# Side-chain swaps in a minibinder against a GIY-YIG domain-containing protein

The target was a GIY-YIG domain-containing protein.

Target sequence: MSFERTPCVYILASQRNGTLYVGVTSDLESRIHQHRTNAAGGFSKRYRVKRLVWFEVHEEMEPAIIREKQLKKWNRAWKLRLIKETNPQWHDLAEDFGFETLR

Starting binder sequence: MTREERRREVRRRARRVARRIARRVVRSGGRISGKAVRREVKRKAERIARRVDPGLNTQVVEVILIMQLQRFIRAYKALQ

Folding the sequences together gives this model.
């Protein structure tokens, strides 16, 4: 079994109560960096959605992908509930990993 | 302690734990299963959070541990 992967489902926000983006990754640190530098492109670049407000660790990628698809179908109110349950202050959780504060 | 100080302490402890685990994993030559390592990472993450910052989501500490563990394993293998 390899440790090269950290399967995670995550939610980015543009700001408190802002635009939300749901993603899945096998390397959360690398993916956060890509979103912060616009290297990920697409929706997160277009809407400037970079603050990590929620994530969920999985042991395998398949369950994480299934979870991501489920969350993408959820309405906004349900996603906001997930964020508020564990991160009511909407802290950028990337700072806990050592990333600089976003400007 | 401030929030920033608590987070630095969490990262410091996680680095020490990750280094110790990585050394065992490399010295074992593959005899320690990845599942066993993940269970230990989860236990240590919970302990670090409980002792340093009980309000911190233990999954944050778990990710930090895994990231550091991967870095140390790479480093120890380069020394062989």

Binding was never measured, and every structure and outcome described here came from computational prediction.

## Val63 to Trp

Swapping the binder's Val63 to Trp decreased predicted affinity. In helix 3, the valine had rested against the target's Phe55 and Phe97, whereas the mutant could not be placed reliably on the target. The indole was probably too bulky for the space beside those rings.

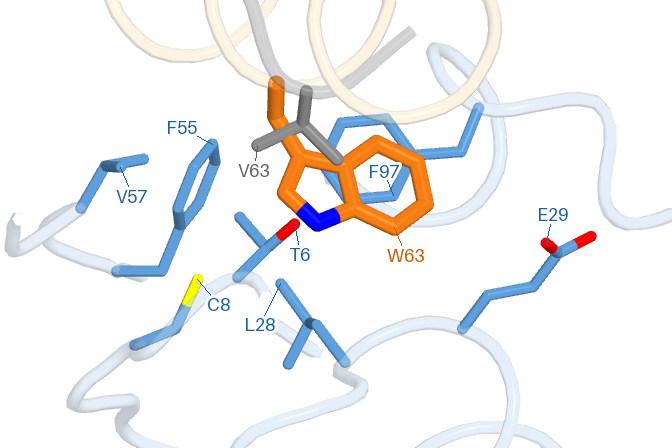
Val63 to Trp, with the old side chain in gray, the new one in orange and target residues, including Phe55, Val57 and Phe97, in blue. Here and below, any dashes link polar atoms that lie close in one sampled model; the text goes by what most predictions agree on, which may be fewer bonds.

## Gly34 to Pro and Ile64 to Thr

Together, Gly34 to Pro and Ile64 to Thr left predicted affinity about the same. In helix 2, proline settled against the target's Phe3, which glycine had only grazed. In helix 3, threonine gave up most of isoleucine's contact with the target's Phe97. A gain may have offset a loss, or neither may have mattered much.

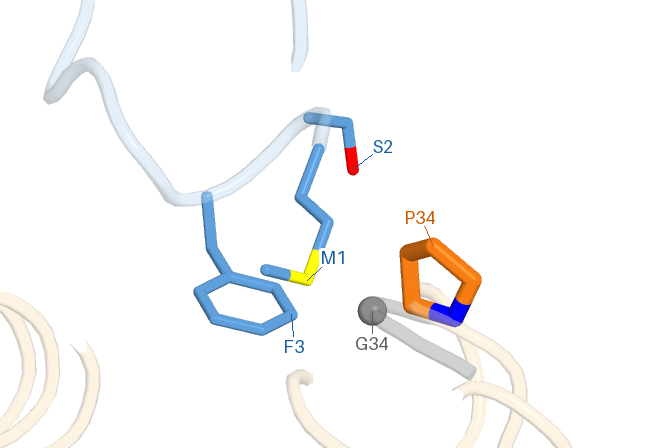
Gly34 to Pro beside the target's Met1, Ser2 and Phe3.

## Val60 to Gln

Predicted affinity decreased with Val60 to Gln. This helix 3 valine had nestled among the target's Phe55, Asp96 and Phe97, and the mutant had no dependable binding geometry. A polar amide is costly to bury without hydrogen-bond partners, which may explain the result at this largely aromatic site.

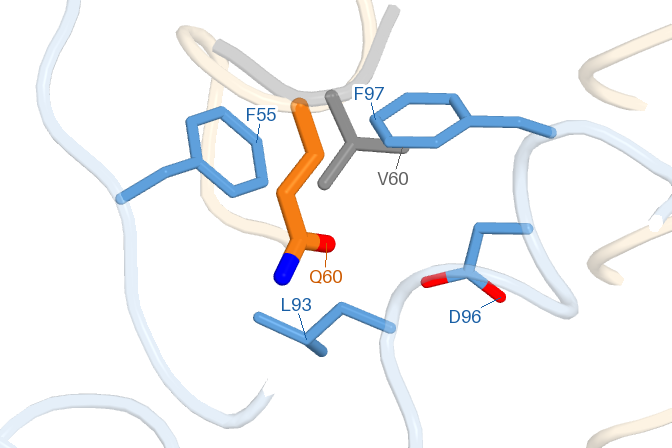
Val60 to Gln among the target's Phe55, Leu93, Asp96 and Phe97.

## Arg7 to Asp

Arg7 to Asp, in helix 1, made little difference to predicted affinity. A salt bridge to the target's Asp96 gave way to neighboring negative charges, and the binder's Gln59 and Ile66 lost contact with the target's Val57 and Thr6, respectively. These changes looked unfavorable and did not explain the neutral outcome.

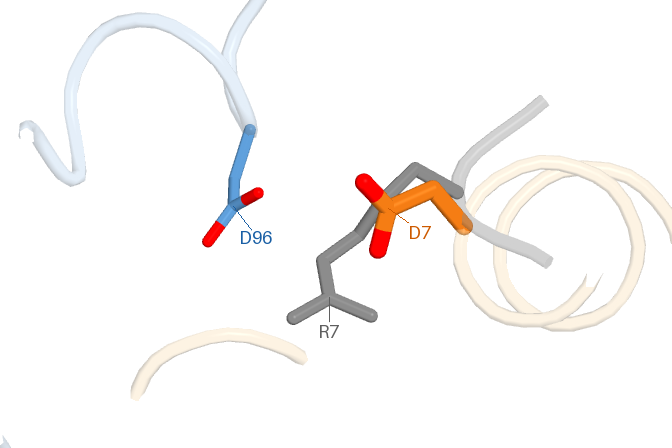
Arg7 to Asp next to the target's Asp96.

## Glu62 to Tyr and Gln70 to Val

Pairing Glu62 to Tyr with Gln70 to Val increased predicted affinity, and this helix 3 mutant replaced the starting design as the incumbent. Tyrosine lay against the target's Val57, which glutamate had hardly reached. Valine kept glutamine's contact with the target's Glu4 but lost its hydrogen bond to the backbone of target Phe3. Added nonpolar packing was a plausible cause, although neither swap was tested alone.

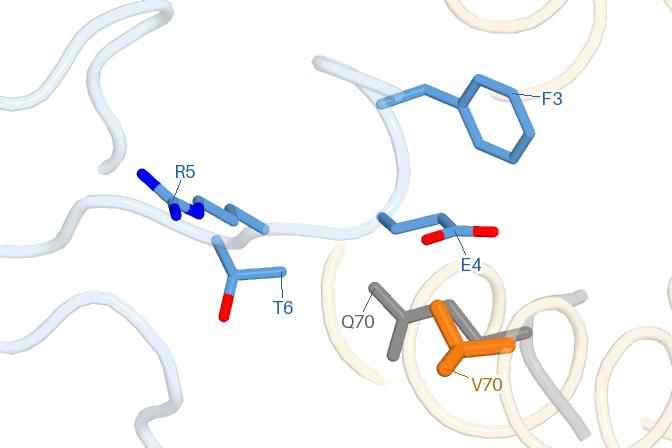
Gln70 to Val alongside the target's Phe3, Glu4, Arg5 and Thr6.

## Gly34 to Ala and Val60 to Gln

The mutant combining Gly34 to Ala with Val60 to Gln showed decreased predicted affinity. Glycine had skimmed the target's Ser2 and Phe3, and valine had sat against its Phe55, Asp96 and Phe97. After the swaps, the binder's placement was uncertain. Glutamine was the likelier cause, having had the same effect by itself.

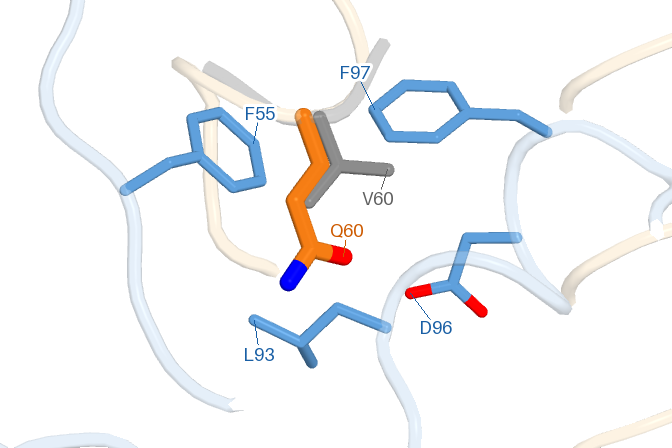
Val60 to Gln with the target's Phe55, Leu93, Asp96 and Phe97.

## Val60 to Tyr

Changing Val60 to Tyr decreased predicted affinity. No trustworthy arrangement replaced valine's fit against the target's Phe55, Asp96 and Phe97. Aromatic neighbors do not guarantee room for another ring, and tyrosine was probably too large here.

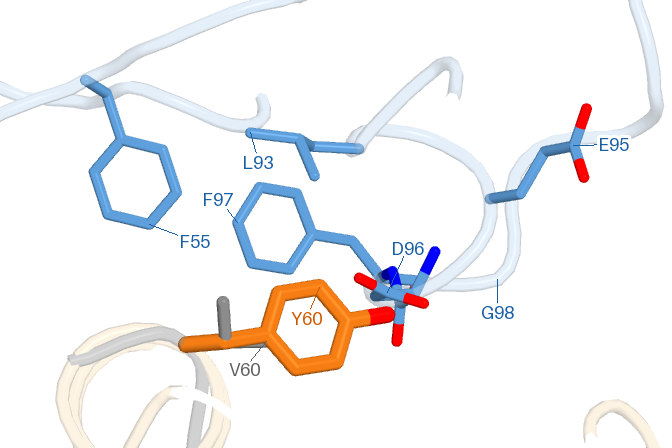
Val60 to Tyr, laid onto the earlier design's pose, near the target's Phe55, Asp96 and Phe97.

## Val60 to Leu

With Val60 to Leu, predicted affinity held roughly steady. Leucine met the target's Phe55, Asp96 and Phe97 just as valine had, suggesting that the site tolerated a little more bulk if it was aliphatic. The incumbent kept valine.

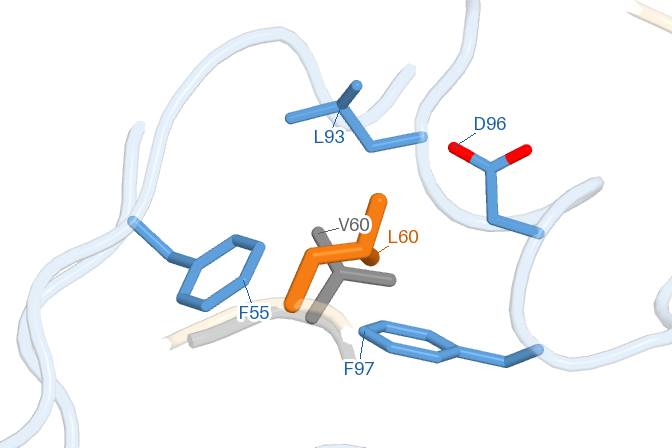
Val60 to Leu amid the target's Phe55, Leu93, Asp96 and Phe97.

## Arg38 to Tyr

A decrease in predicted affinity followed Arg38 to Tyr. From helix 2, arginine had hydrogen-bonded to the target's Ser2 while leaning on its Phe3, and the mutant yielded no convincing complex. A rigid ring perhaps could not do both jobs as a long, flexible side chain with a polar tip had.

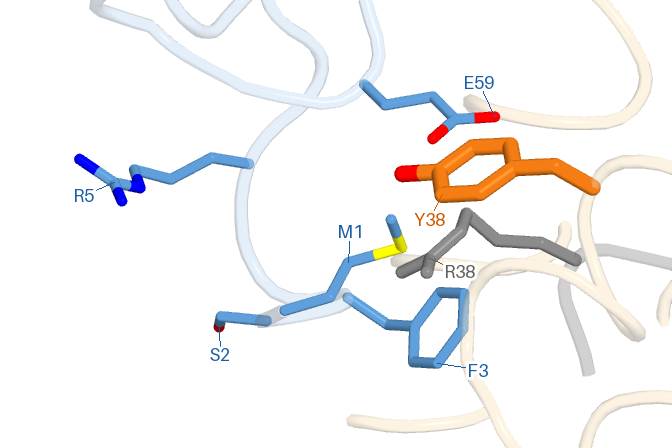
Arg38 to Tyr near the target's Met1, Ser2 and Phe3.

## Val70 to Ala

Trimming Val70 to Ala left predicted affinity essentially unchanged. Alanine still touched the target's Glu4, so valine's extra methyl groups apparently contributed little. Valine stayed in the incumbent.

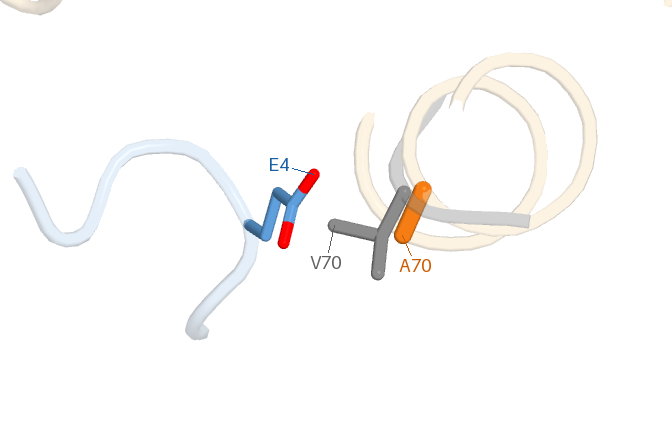
Val70 to Ala beside the target's Glu4.

## Met67 to Ile

Met67 to Ile, in helix 3, increased predicted affinity and was carried forward. Isoleucine retained methionine's contact with the target's Glu29 and also reached its Phe97. Nearby, the binder's Ile64 gained contact with target Asp96, while the binder's Val60 lost contact with Phe97. A branched, less flexible side chain may have fitted the aromatic ring better while giving up less freedom on binding.

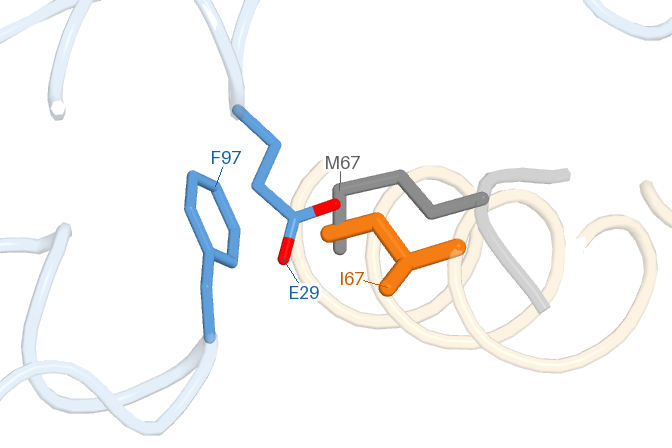
Met67 to Ile with the target's Glu29 and Phe97.

## Val37 to Ile and Ile64 to Val

Predicted affinity increased when Val37 to Ile accompanied Ile64 to Val, and both entered the incumbent. In helix 2, the larger Ile37 remained on the target's Phe3, while the smaller Val64 kept the target's Phe97 but withdrew from its Asp96. The binder's Arg7 lost its salt bridge to Asp96 and came to rest against target Glu95. A subtly better fit was possible, but the contacts gave no clear explanation and neither swap could be credited alone.

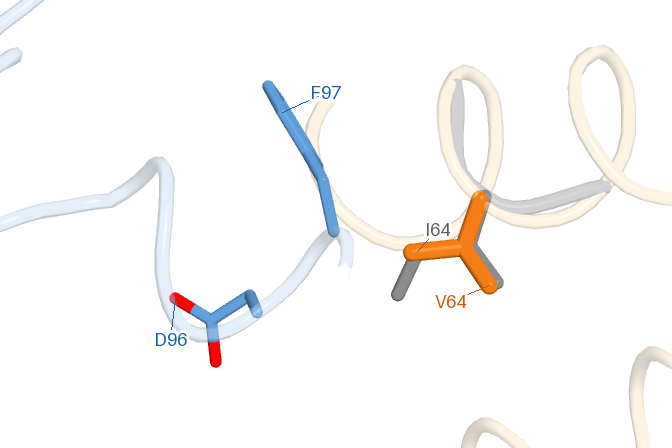
Ile64 to Val next to the target's Asp96 and Phe97.

## Val25 to Tyr

Val25 to Tyr had no appreciable effect on predicted affinity and was not kept. The helix 1 valine had made no consistent contact, whereas tyrosine reached the target's Met1 and Phe3, and the binder's Ile73 also met Met1. Chain ends are often mobile, so extra packing there may have been worth little.

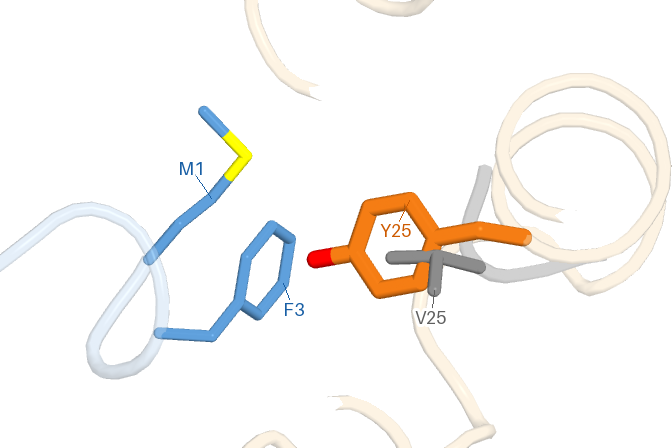
Val25 to Tyr by the target's Met1 and Phe3.

## Val70 to Lys

Swapping Val70 to Lys increased predicted affinity, giving a new incumbent. Lysine preserved the contact with the target's Glu4 and added a salt bridge to its Asp27. That charge pairing, which neither valine nor alanine could offer, probably drove the gain.

Elsewhere, the binder's Arg3 gained a hydrogen bond to target His91, and the binder's Gln59 met target Glu56. The hydrogen bond from binder Arg38 to target Ser2 moved to that residue's backbone.

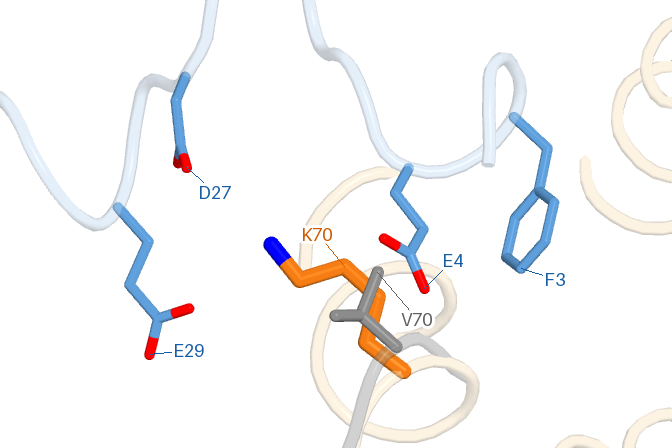
Val70 to Lys among the target's Phe3, Glu4, Asp27 and Glu29.

## Val60 to Ile

Predicted affinity scarcely moved with Val60 to Ile, so valine remained. Both side chains lay against the target's Phe55 and Asp96, although the mutant lost the hydrogen bond from binder Arg3 to target His91. As with leucine, an extra aliphatic carbon seemed acceptable but brought no advantage.

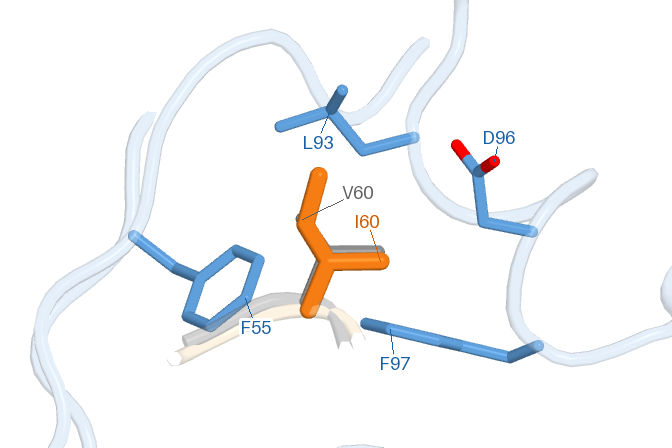
Val60 to Ile near the target's Phe55, Leu93, Asp96 and Phe97.

## Val60 to Leu and Leu69 to Arg

Combining Val60 to Leu with Leu69 to Arg decreased predicted affinity. Leu60 touched the target's Asp96 but no longer its Phe55. Farther along helix 3, position 69 traded packing against target Phe3 for a salt bridge to target Glu4. The binder's Ile37 also left Phe3, and its Arg3 and Arg38 lost their hydrogen bonds to the target's His91 and Ser2. Since Leu60 had been tolerated in an earlier incumbent, suspicion fell on the arginine, which may have disrupted the nonpolar cluster around Phe3.

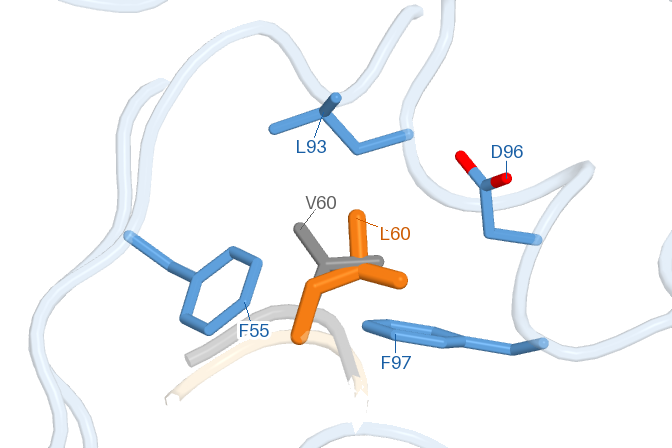
Val60 to Leu beside the target's Phe55, Leu93, Asp96 and Phe97.

## Arg7 to Tyr

The Arg7 to Tyr mutant roughly matched the incumbent in predicted affinity and was not adopted. Tyrosine stayed against the target's Asp96 but lost arginine's packing and salt bridge with its Glu95. The Arg3 hydrogen bond to target His91 and the Gln59 contact with target Glu56 also disappeared. The binder's Arg11 may have compensated, as it hydrogen-bonded to the target backbone at Glu95 and Asp96 and touched the nearby Gly98.

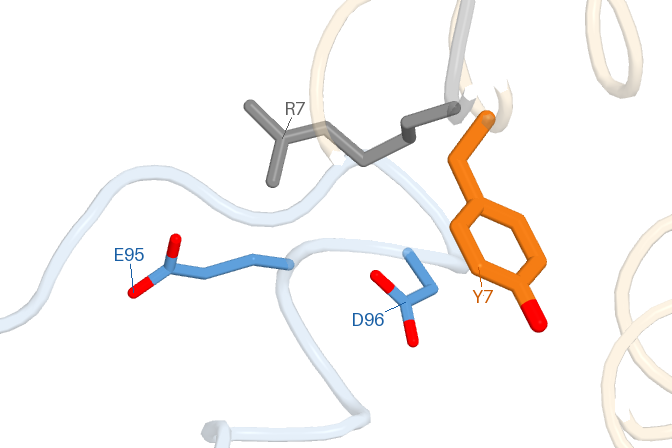
Arg7 to Tyr alongside the target's Glu95 and Asp96.

## Gly34 to Ala

On its own, Gly34 to Ala left predicted affinity about level, and glycine was retained. Alanine made fuller contact with the target's Ser2 and Phe3, to no evident benefit. This supported the inference that glutamine had caused the decrease when this swap was paired with Val60 to Gln.

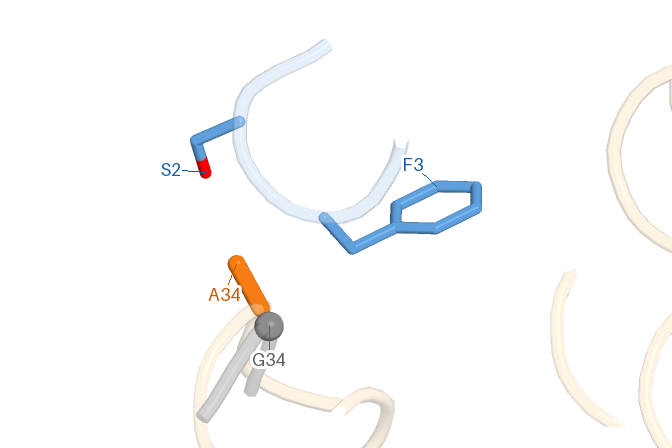
Gly34 to Ala next to the target's Ser2 and Phe3.

## Arg38 to Asn and Val60 to Lys

Arg38 to Asn together with Val60 to Lys decreased predicted affinity sharply. Asparagine touched the target's Glu4 in place of its Ser2 and Phe3, while lysine kept the target's Phe55 but lost its Asp96. The whole binder shifted: its Arg3 left the target's His91 and Asp96 for Pro88, and the binder's own Glu4 and Arg7 engaged His91 instead. Placing a charge on a nonpolar patch and shortening side chain 38 could both have contributed.

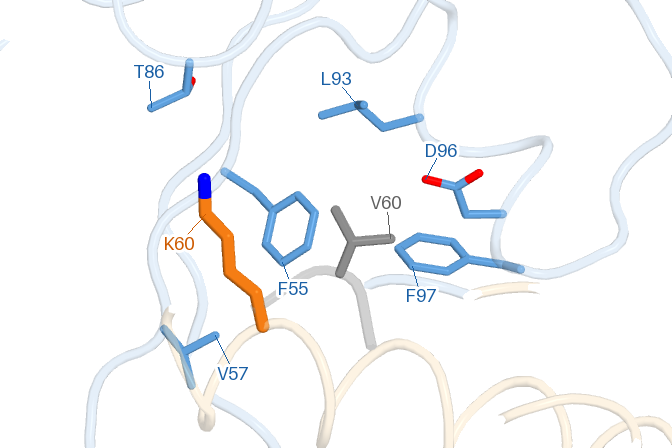
Val60 to Lys with target residues including Phe55, Leu93, Asp96 and Phe97.

## What this target wants from a binder

The best design was the incumbent established by Val70 to Lys, with a large increase in predicted affinity over the start and a confidently modelled interface. Its net swaps were Val37 to Ile, Glu62 to Tyr, Ile64 to Val, Met67 to Ile and Gln70 to Lys.

Final binder sequence: MTREERRREVRRRARRVARRIARRVVRSGGRISGKAIRREVKRKAERIARRVDPGLNTQVVYVVLIIQLKRFIRAYKALQ

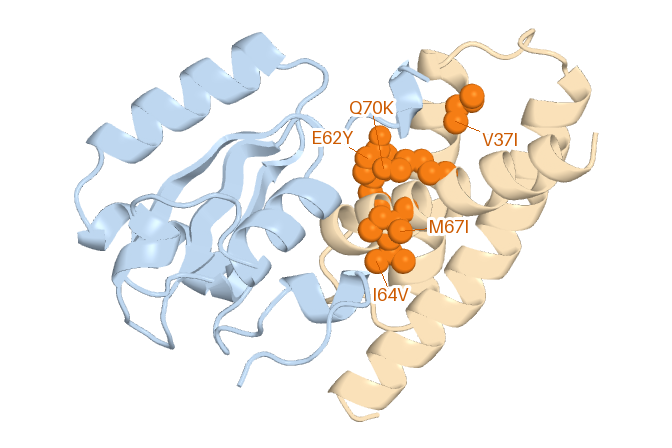
The whole final complex, with the target in pale blue, the binder in pale orange and side chains that differ from the start as orange spheres.

The predictions favored compact aliphatic side chains at binder positions 60, 63, 64 and 67, where helix 3 covered the target's Phe55 and Phe97. Position 60 accepted Val, Leu or Ile, and position 67 did better with Ile than Met. Beside this core, the binder's Gln59 and Tyr62 lay against the target strand carrying Val57.

The target's Phe3 anchored another patch, surrounded by the binder's nonpolar Ile37, Leu69 and Ile73 and by Arg38, which also supplied a hydrogen bond. Around the edges, the favored design set positive side chains against target acids: Lys70 with Asp27, Arg71 with Glu29, and Arg3 with Glu95 and Asp96. Of those, only position 70 was varied, and the charge at binder position 7 appeared dispensable.

The predictions argued against large rings at positions 60 and 63, glutamine at 60 and tyrosine at 38. Less directly, because the swaps came in pairs, they also disfavored positive charge at 60 or 69 and asparagine at 38. Extra contact with the target's N-terminus from positions 25 and 34 brought no predicted gain.